The target is a DUF3489 domain-containing protein from an unclassified Methylobacterium.

Target sequence: MTKQARLLALLQRPEGATLAQLMTSTGWLAHSTRAALTRLRQAGHLITRSTSQHGEGTYHIAAEAPCSTPANR

Starting nanobody (VHH), numbered sequentially along the chain: QVQLQESGGGLVQAGGSLRLSCAASGRTDSIFNMGWFRQAPGKEREFVATINLVIDYTYYTDSVKGRFTISRDNAKNTVYLQMNSLKPDDTAVYYCAAKVDVRGGYYREGNYDYWGQGTQVTVSS

Predicted starting complex, target first:
């Protein structure tokens, strides 16, 4: 298992992941974690950030719609 | 490269429980996610539950939350679906699926690369 695979697994959750969650899963400091997010974006992953109710950013890979809702096409 | 074999299906009365098993063999170290889908007669196959094998994240479709639990055996490449409080609407063929590609989402059947042959679950009233 690679640390990149851990990041991708967290980012693909419907709720995404905060920077702190990404750091805890990889054991990286914030700088290294942000650099990894940049490398994933450069590799073509559509990583977006939204702000939670507590002001903390949540990162996620662009949403995959659940199966079979025509209005979501 | 990956083979999946489901077991544990059967006939059960409403309110009852069943535990499905899915044993993976072959190149199992490549599996990123394992999940369960189901298909009722005359309906499309639908997502039920998934577990990510890297971070142990679990996710469920809304109709089974609180009743079904997906888990895995750390010593073997086996995933389980514990189904409690079964309803007649849960009647379906249940399919195990494995996703090896780390890209894409968890919920669409098109994102899963390997499939079992299915096991029938029948819930009588």
């Amino acid at each position: 298992m690679t640390k990149q695979a851990r990041l991708l697994a967290l980012l693909q959750r419907p709720e995404g992941a905060t920077l702190a969650q990404l750091m805890t899963s990889t054991g990286w400091l914030a700088h290294s974690t942000r650099a990894a997010l940049t490398r994933l974006r450069q590799a073509g992953h559509l990583i977006t950030r939204s702000t939670s109710q507590h002001g903390e950013g949540t990162y996620h890979i662009a949403a995959e719609a659940p199966c079979s809702t025509p209005a979501n096409r | 490269q990956v083979q999946l074999q489901e077991s544990g299906g059967g006939l059960v009365q409403a309110g009852g429980s069943l535990r499905l098993s899915c044993a993976a063999s072959g190149r199992t170290d490549s599996i990123f996610n394992m999940g369960w889908f189901r298909q009722a007669p005359g309906k499309e196959r639908e997502f039920v539950a998934t577990i990510n094998l890297v971070i142990d994240y679990t996710y469920y479709t809304d109709s089974v939350k609180g009743r079904f639990t997906i888990s895995r055996d750390n010593a073997k490449n086996t995933v389980y679906l514990q189904m409690n409080s079964l309803k007649p609407d849960d009647t379906a063929v249940y399919y195990c699926a494995a996703k090896v590609d780390v890209r894409g989402g968890y919920y669409r059947e098109g994102n899963y690369d390997y499939w079992g042959q299915g096991t029938q679950v029948t819930v009588s009233s």

All structures and binding outcomes described here come from computation, not measurement.

## Trial 1: R103Y + N111S

R103Y + N111S is predicted to improve binding over the starting design, and the variant becomes the incumbent. In the binder's CDR3, R103 rests against target H45, whereas Y103 also reaches target L8 and I61, and the binding pose shifts. Binder position 111 makes no lasting contact before or after. An aromatic ring plausibly suits this largely nonpolar patch better than a charged side chain, although the trial does not separate the mutations.

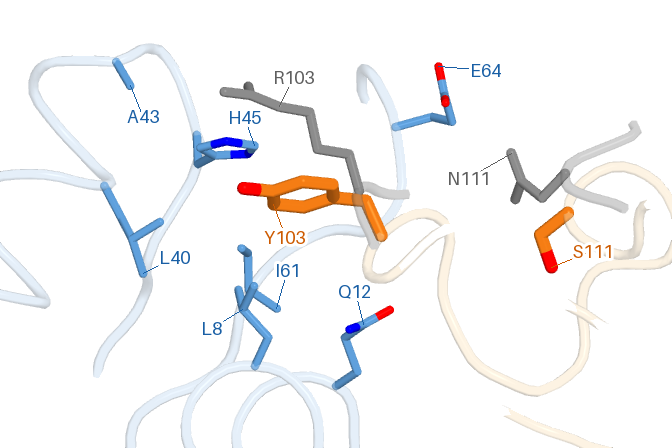
R103Y + N111S with target L8, Q12, L40, A43, H45, I61 and E64; old side chains are gray, new ones orange and target residues blue. Only one of the repeated predictions is pictured each time, with dashes for its possible hydrogen bonds; only those that persist from model to model count as bonds in the text.

## Trial 2: F32Y + Y106M

F32Y + Y106M is predicted to leave binding essentially unchanged, so the incumbent stays. In CDR1, F32 lies against target M1, A5 and A9. Y32 instead sits against A9 and Q12 and hydrogen-bonds to Q12 and the backbone of A5 and A9. In CDR3, Y106 contacts target A9, Q12 and R13 and hydrogen-bonds to the A9 backbone, while M106 retains only Q12. Gains at one position may offset losses at the other.

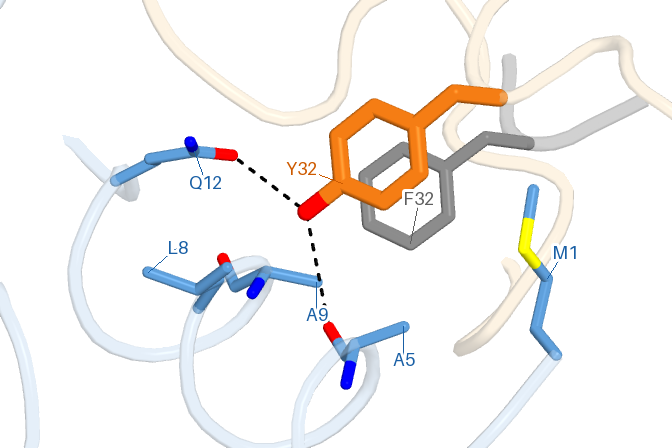
F32Y with target M1, A5, L8, A9 and Q12.

## Trial 3: Y106E

Y106E is predicted to weaken binding greatly and is discarded. It replaces the ring beside target A9, Q12 and R13 with a carboxylate, and the variant cannot be placed reliably on the target. Methionine gives up most of the same contacts without a net penalty, albeit alongside F32Y, so the negative charge may be the difficulty, even with target R13 nearby.

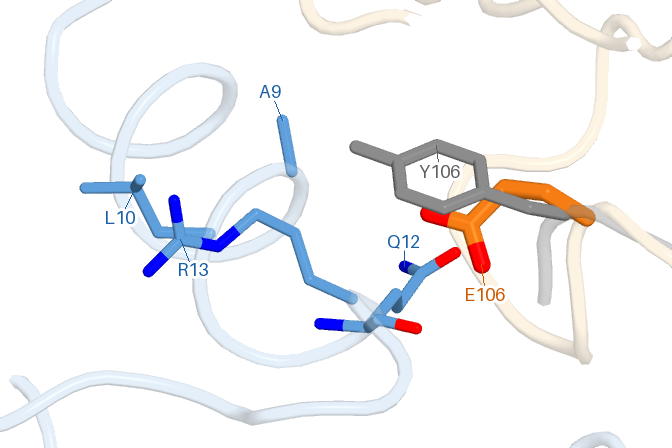
Y106E with target A9, L10, Q12 and R13.

## Trial 4: Y57Q + R108F

Y57Q + R108F is predicted to impair binding severely, and neither mutation is kept. In CDR2, Y57 spans target loop residues R13, P14 and E15 and hydrogen-bonds to E15; Q57 reaches only R13. In CDR3, R108 grazes target A63, while F108 meets E64 and A65.

Elsewhere, binder I55 trades target R6 for R13, binder Y106 loses R13, and binder Y103 gains a hydrogen bond to target Q4. Reduced coverage of the loop is a plausible cause, but R108F may contribute.

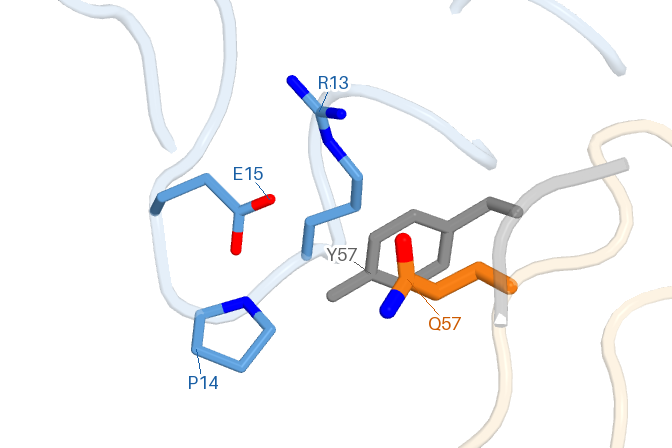
Y57Q with target R13, P14 and E15.

## Trial 5: N52R

N52R is predicted to weaken binding sharply, leaving the incumbent in place. In CDR2, N52 only brushes target A9, and the arginine variant has no dependable binding geometry. A long, positively charged side chain may be hard to accommodate so close to the target helix, though no new contacts are available to confirm this.

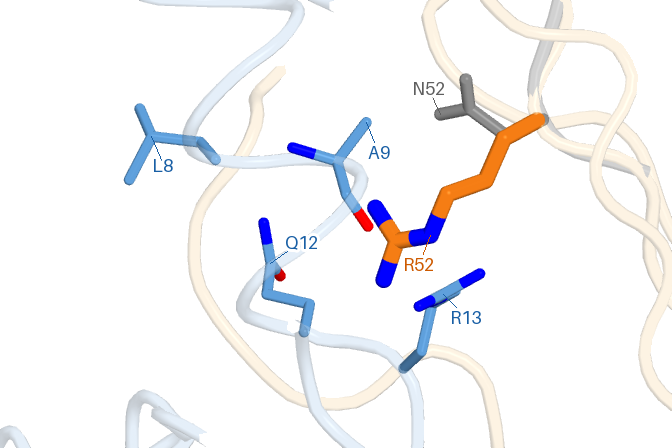
N52R, superimposed on the earlier design's pose, with target L8, A9, Q12 and R13.

## Trial 6: V54A + G104A + S111N

V54A + G104A + S111N is predicted to strengthen binding, and all three mutations carry forward. In CDR2, A54 keeps the valine's contacts with target M1 and R6 and adds a backbone hydrogen bond to R6. In CDR3, A104 loses the glycine's backbone hydrogen bond to target Q12 and only skims Q12 and A63. S111N restores the starting residue, still without persistent contact.

Binder R108 gains a salt bridge with target E64, while binder Y57 loses target E15 and binder Y106 loses target R13. The smaller residue at 54 may let the backbone approach the helix, but this trial alone cannot assign the gain.

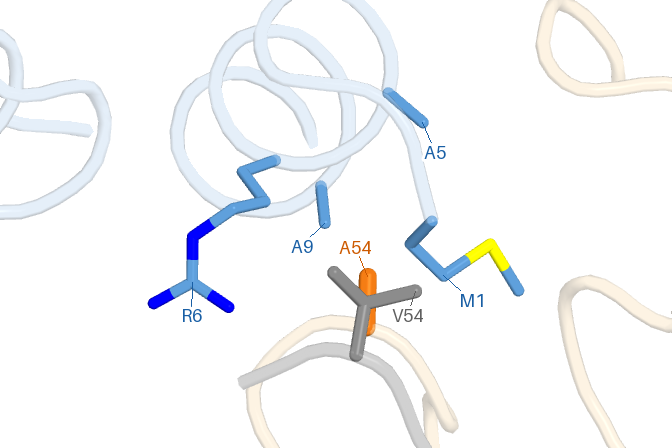
V54A with target M1, A5, R6 and A9.

## Trial 7: I55L + Y57L + K99Y

Together, I55L + Y57L + K99Y are predicted to impair binding greatly and are dropped. In the incumbent, I55 fits against target R6, A9 and L10, Y57 covers target R13 and P14, and K99 in CDR3 lightly touches target Q12. The variant's placement is too uncertain to assign contacts. Altered branching at 55, loss of the ring at 57 or added bulk at 99 could each disturb the fit.

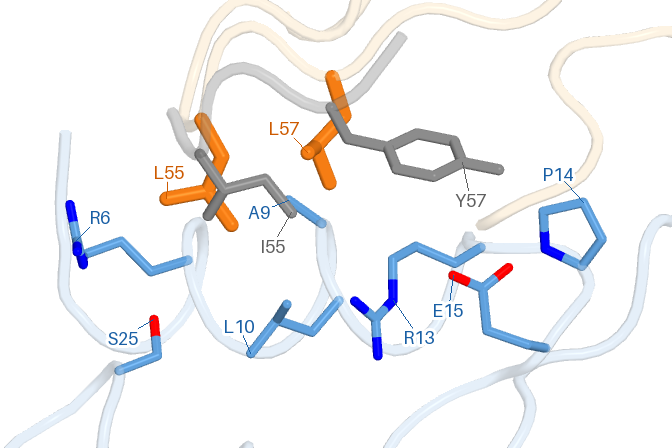
I55L + Y57L with target R6, A9, L10, R13, P14, E15 and S25.

## Trial 8: F32W + N52G + Y106W

F32W + N52G + Y106W is predicted to weaken binding substantially, and the incumbent stands. Before mutation, binder F32 contacts target M1, A5, L8 and A9, and binder N52 grazes A9. Binder Y106 lies against target Q12 and hydrogen-bonds to its backbone. No reliable complex emerges afterward. The tryptophans may crowd the helix and glycine may loosen CDR2, but these effects cannot be separated.

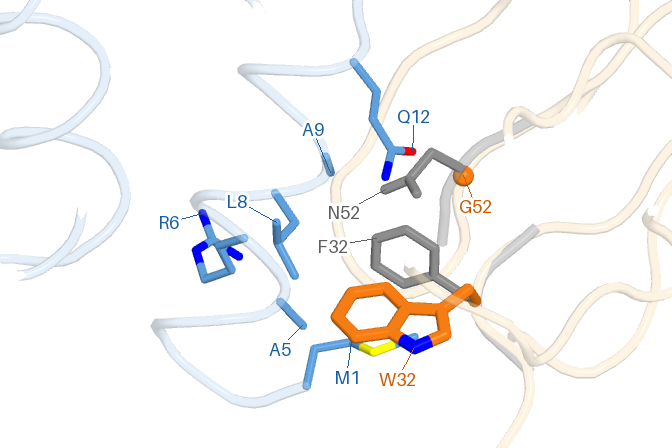
F32W + N52G, superimposed on the earlier design's pose, with target M1, A5, R6, L8, A9 and Q12.

## Trial 9: F32M + K99L + R108K

F32M + K99L + R108K is predicted to impair binding severely and is not retained. Binder M32 keeps target M1 but loses the phenylalanine's contacts with A5, L8 and A9. Binder L99 gives up a marginal contact with target Q12, and binder K108 brushes target A63 in place of the salt bridge to E64.

New hydrogen bonds link binder Y57 to target E15 and the backbone of binder Y103 and A104 to target Q12. They apparently cannot make up for the lost nonpolar contacts and salt bridge.

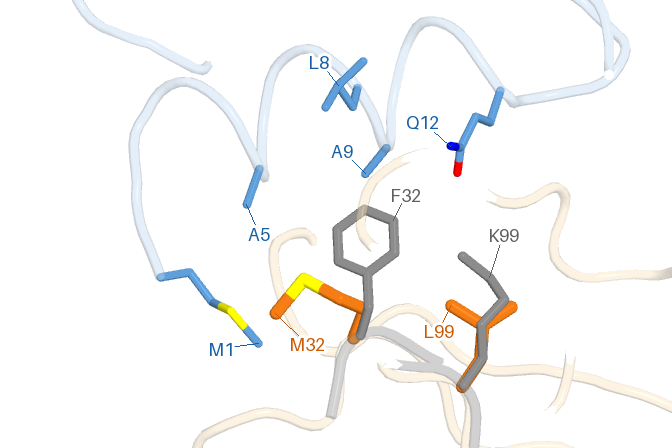
F32M + K99L with target M1, A5, L8, A9 and Q12.

## Trial 10: I31L + I55M + V102I

The combination I31L + I55M + V102I is predicted to weaken binding greatly and is set aside. In the incumbent, I31 of CDR1 skims target M1, and I55 sits against target R6, A9 and L10. V102 of CDR3 contacts target L8 and makes a backbone hydrogen bond to Q12. The variant has no well-defined placement. Because every replacement remains hydrophobic, shape probably matters at one or more of these positions.

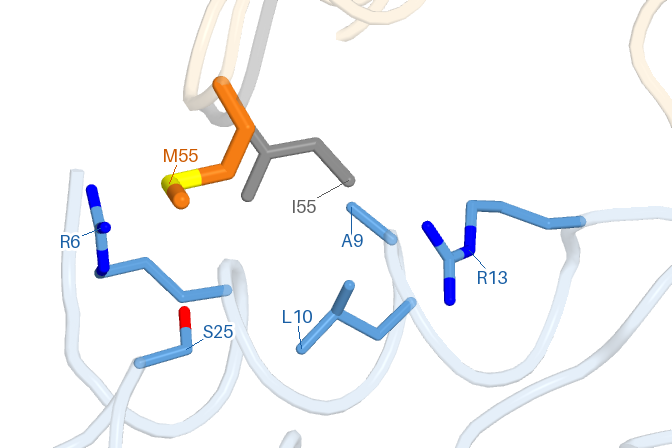
I55M, superimposed on the earlier design's pose, with target R6, A9, L10, R13 and S25.

## Trial 11: A54V

The reversion A54V is predicted to weaken binding, so alanine stays. Valine still contacts target M1 and R6 but lacks the backbone hydrogen bond to R6. Nearby, binder I55 exchanges target R6 for R13, and binder Y57 exchanges target P14 for A9. This trial isolates position 54 and supports a contribution from V54A in trial 6, perhaps because a smaller side chain lets CDR2 settle more closely against the helix.

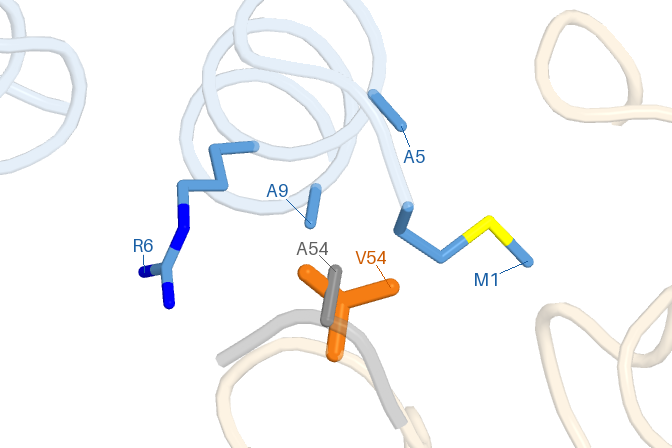
A54V with target M1, A5, R6 and A9.

## Trial 12: A54M + Y103I

A54M + Y103I is predicted to impair binding sharply and is discarded. Binder M54 contacts target M1 and A5, giving up the alanine's contact and hydrogen bond with R6. Binder I103 loses the tyrosine's hold on target L8 and H45 and only grazes Q12, although binder A104 gains target I61. The result is consistent with a preference for a small residue at 54 and a ring at 103, without showing which matters more.

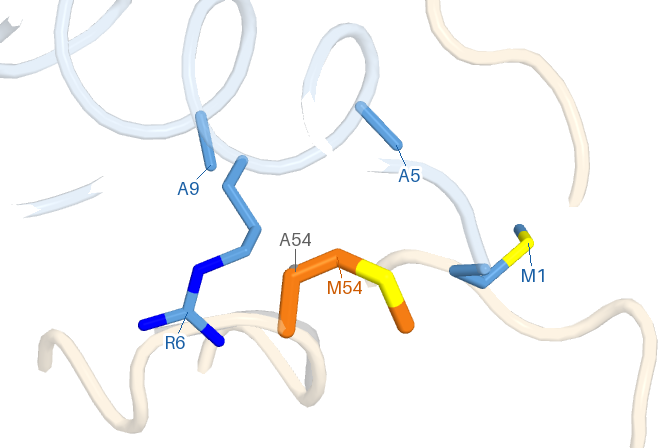
A54M with target M1, A5, R6 and A9.

## Trial 13: F32L + Y107W

F32L + Y107W is predicted to weaken binding severely, and the incumbent is unchanged. Binder L32 retains target M1 but loses A5, L8 and A9. In CDR3, W107 reaches target P70, where Y107 has no stable partner. The pose moves, and binder Y106 loses its hydrogen bond to the target Q12 backbone. Like methionine, leucine may lack the flat surface needed to cover the helix, though neither is tested alone.

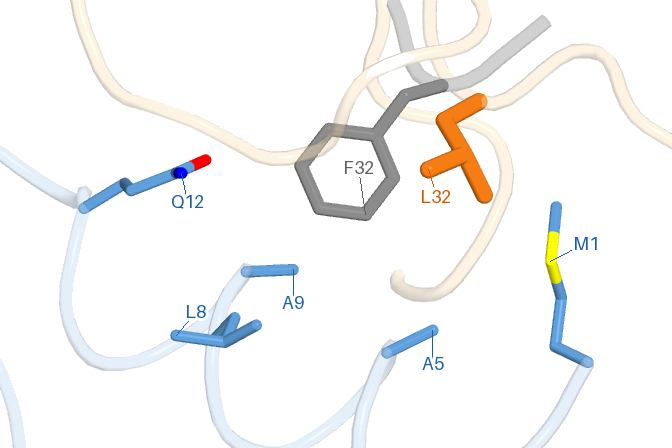
F32L with target M1, A5, L8, A9 and Q12.

## Trial 14: N111D

N111D is predicted to have little effect on binding and is not adopted. Neither asparagine nor aspartate at this CDR3 position engages the target consistently, which probably explains why the added charge is tolerated.

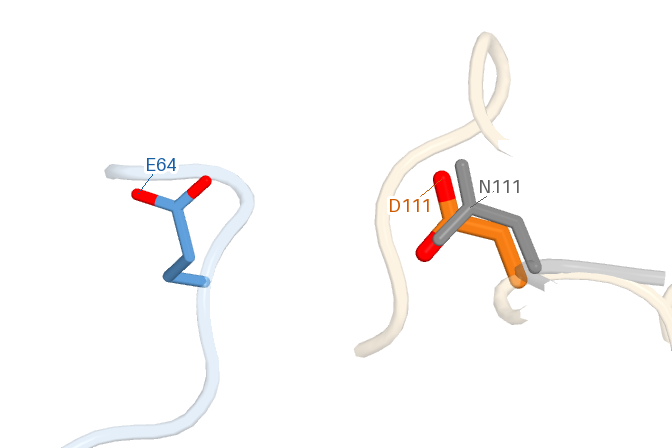
N111D with target E64.

## Trial 15: A54W + Y57E + Y103N

A54W + Y57E + Y103N is predicted to impair binding greatly, and none of the mutations is kept. In the incumbent, A54 meets target M1 and R6, Y57 covers target R13 and P14, and Y103 rests on target L8 and H45. The variant cannot be positioned with confidence. Bulk at 54, negative charge near target E15 and removal of the tyrosine rings are all possible causes.

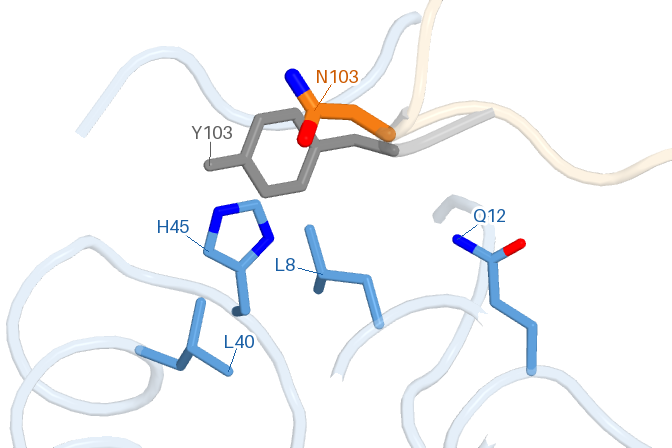
Y103N, superimposed on the earlier design's pose, with target L8, Q12, L40 and H45.

## Trial 16: Y106H

Y106H is predicted to improve binding and gives a new incumbent. The tyrosine contacts target Q12 and hydrogen-bonds to its backbone, whereas the histidine makes no sustained target contact. The gains appear in CDR2, where I55 adds target R13 and Y57 recovers its contact and hydrogen bond with target E15. The histidine's own contacts do not explain the result; its smaller ring may leave CDR2 room to engage the target loop.

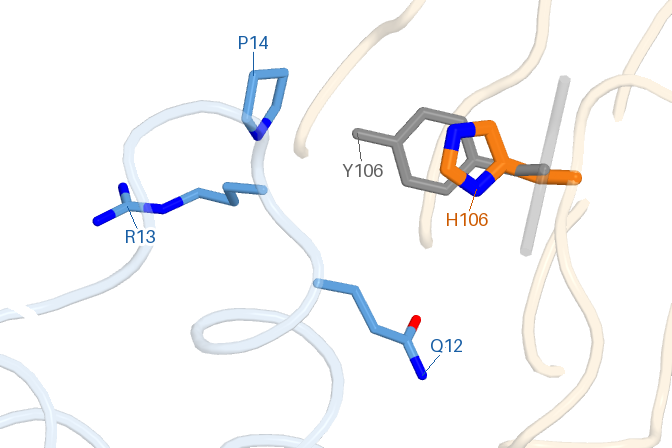
Y106H with target Q12, R13 and P14.

## Trial 17: D29S + I55V + Y103R

D29S + I55V + Y103R is predicted to weaken binding sharply and is not carried forward. Position 29 in CDR1 has no lasting contact in either form. Binder V55 keeps target R6, A9 and L10 but loses R13, while binder R103 loses target L8 and only brushes Q12 and H45. This agrees with trial 1 in suggesting a preference for tyrosine at 103, although the other mutations may share responsibility.

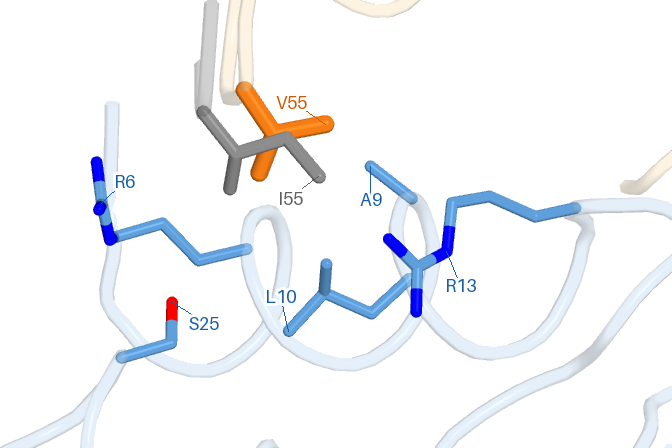
I55V with target R6, A9, L10, R13 and S25.

## Final design

The best design is the incumbent from trial 16, which differs from the start by V54A + R103Y + G104A + Y106H. It is predicted to bind much more strongly than the starting nanobody, and its interface is modelled with confidence.

Final sequence: QVQLQESGGGLVQAGGSLRLSCAASGRTDSIFNMGWFRQAPGKEREFVATINLAIDYTYYTDSVKGRFTISRDNAKNTVYLQMNSLKPDDTAVYYCAAKVDVYAGHYREGNYDYWGQGTQVTVSS

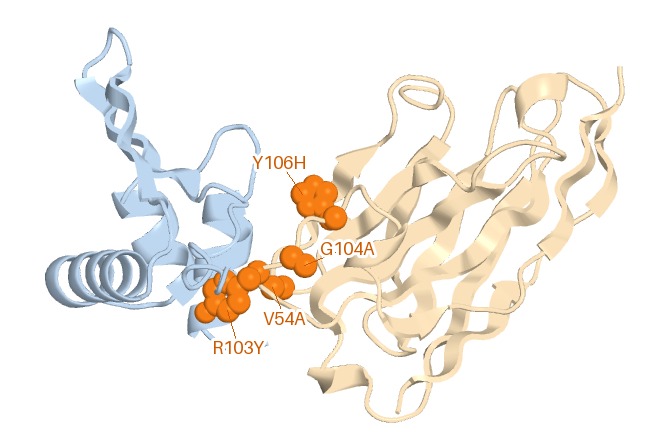
The whole final complex, with the target pale blue, the binder pale orange and side chains that differ from the start as orange spheres.

## What the target wants from a binder

The predictions favor closely fitted nonpolar and aromatic side chains along the target's N-terminal helix and neighboring loops. Binder F32 covers target M1, A5 and A9, and tyrosine is tolerated there alongside Y106M. Binder I55 spans target R6, A9, L10 and R13, while binder V102 contacts target L8 and forms a backbone hydrogen bond to Q12. Tyrosine appears to suit binder position 57, against target R13, P14 and E15, and position 103, against target L8 and H45. These preferences are inferred from combined mutations.

Single mutations give firmer support for alanine over valine at binder position 54 and histidine over tyrosine at 106, and they argue against arginine at 52 and glutamate at 106. Position 111 appears tolerant. Every variant that removes the ring at 32, 57 or 103, or replaces I55, is predicted to bind much more weakly. Overall, the predictions favor preserving those side chains and avoiding extra bulk beside the helix, and additional hydrogen bonds do not by themselves signal a better design.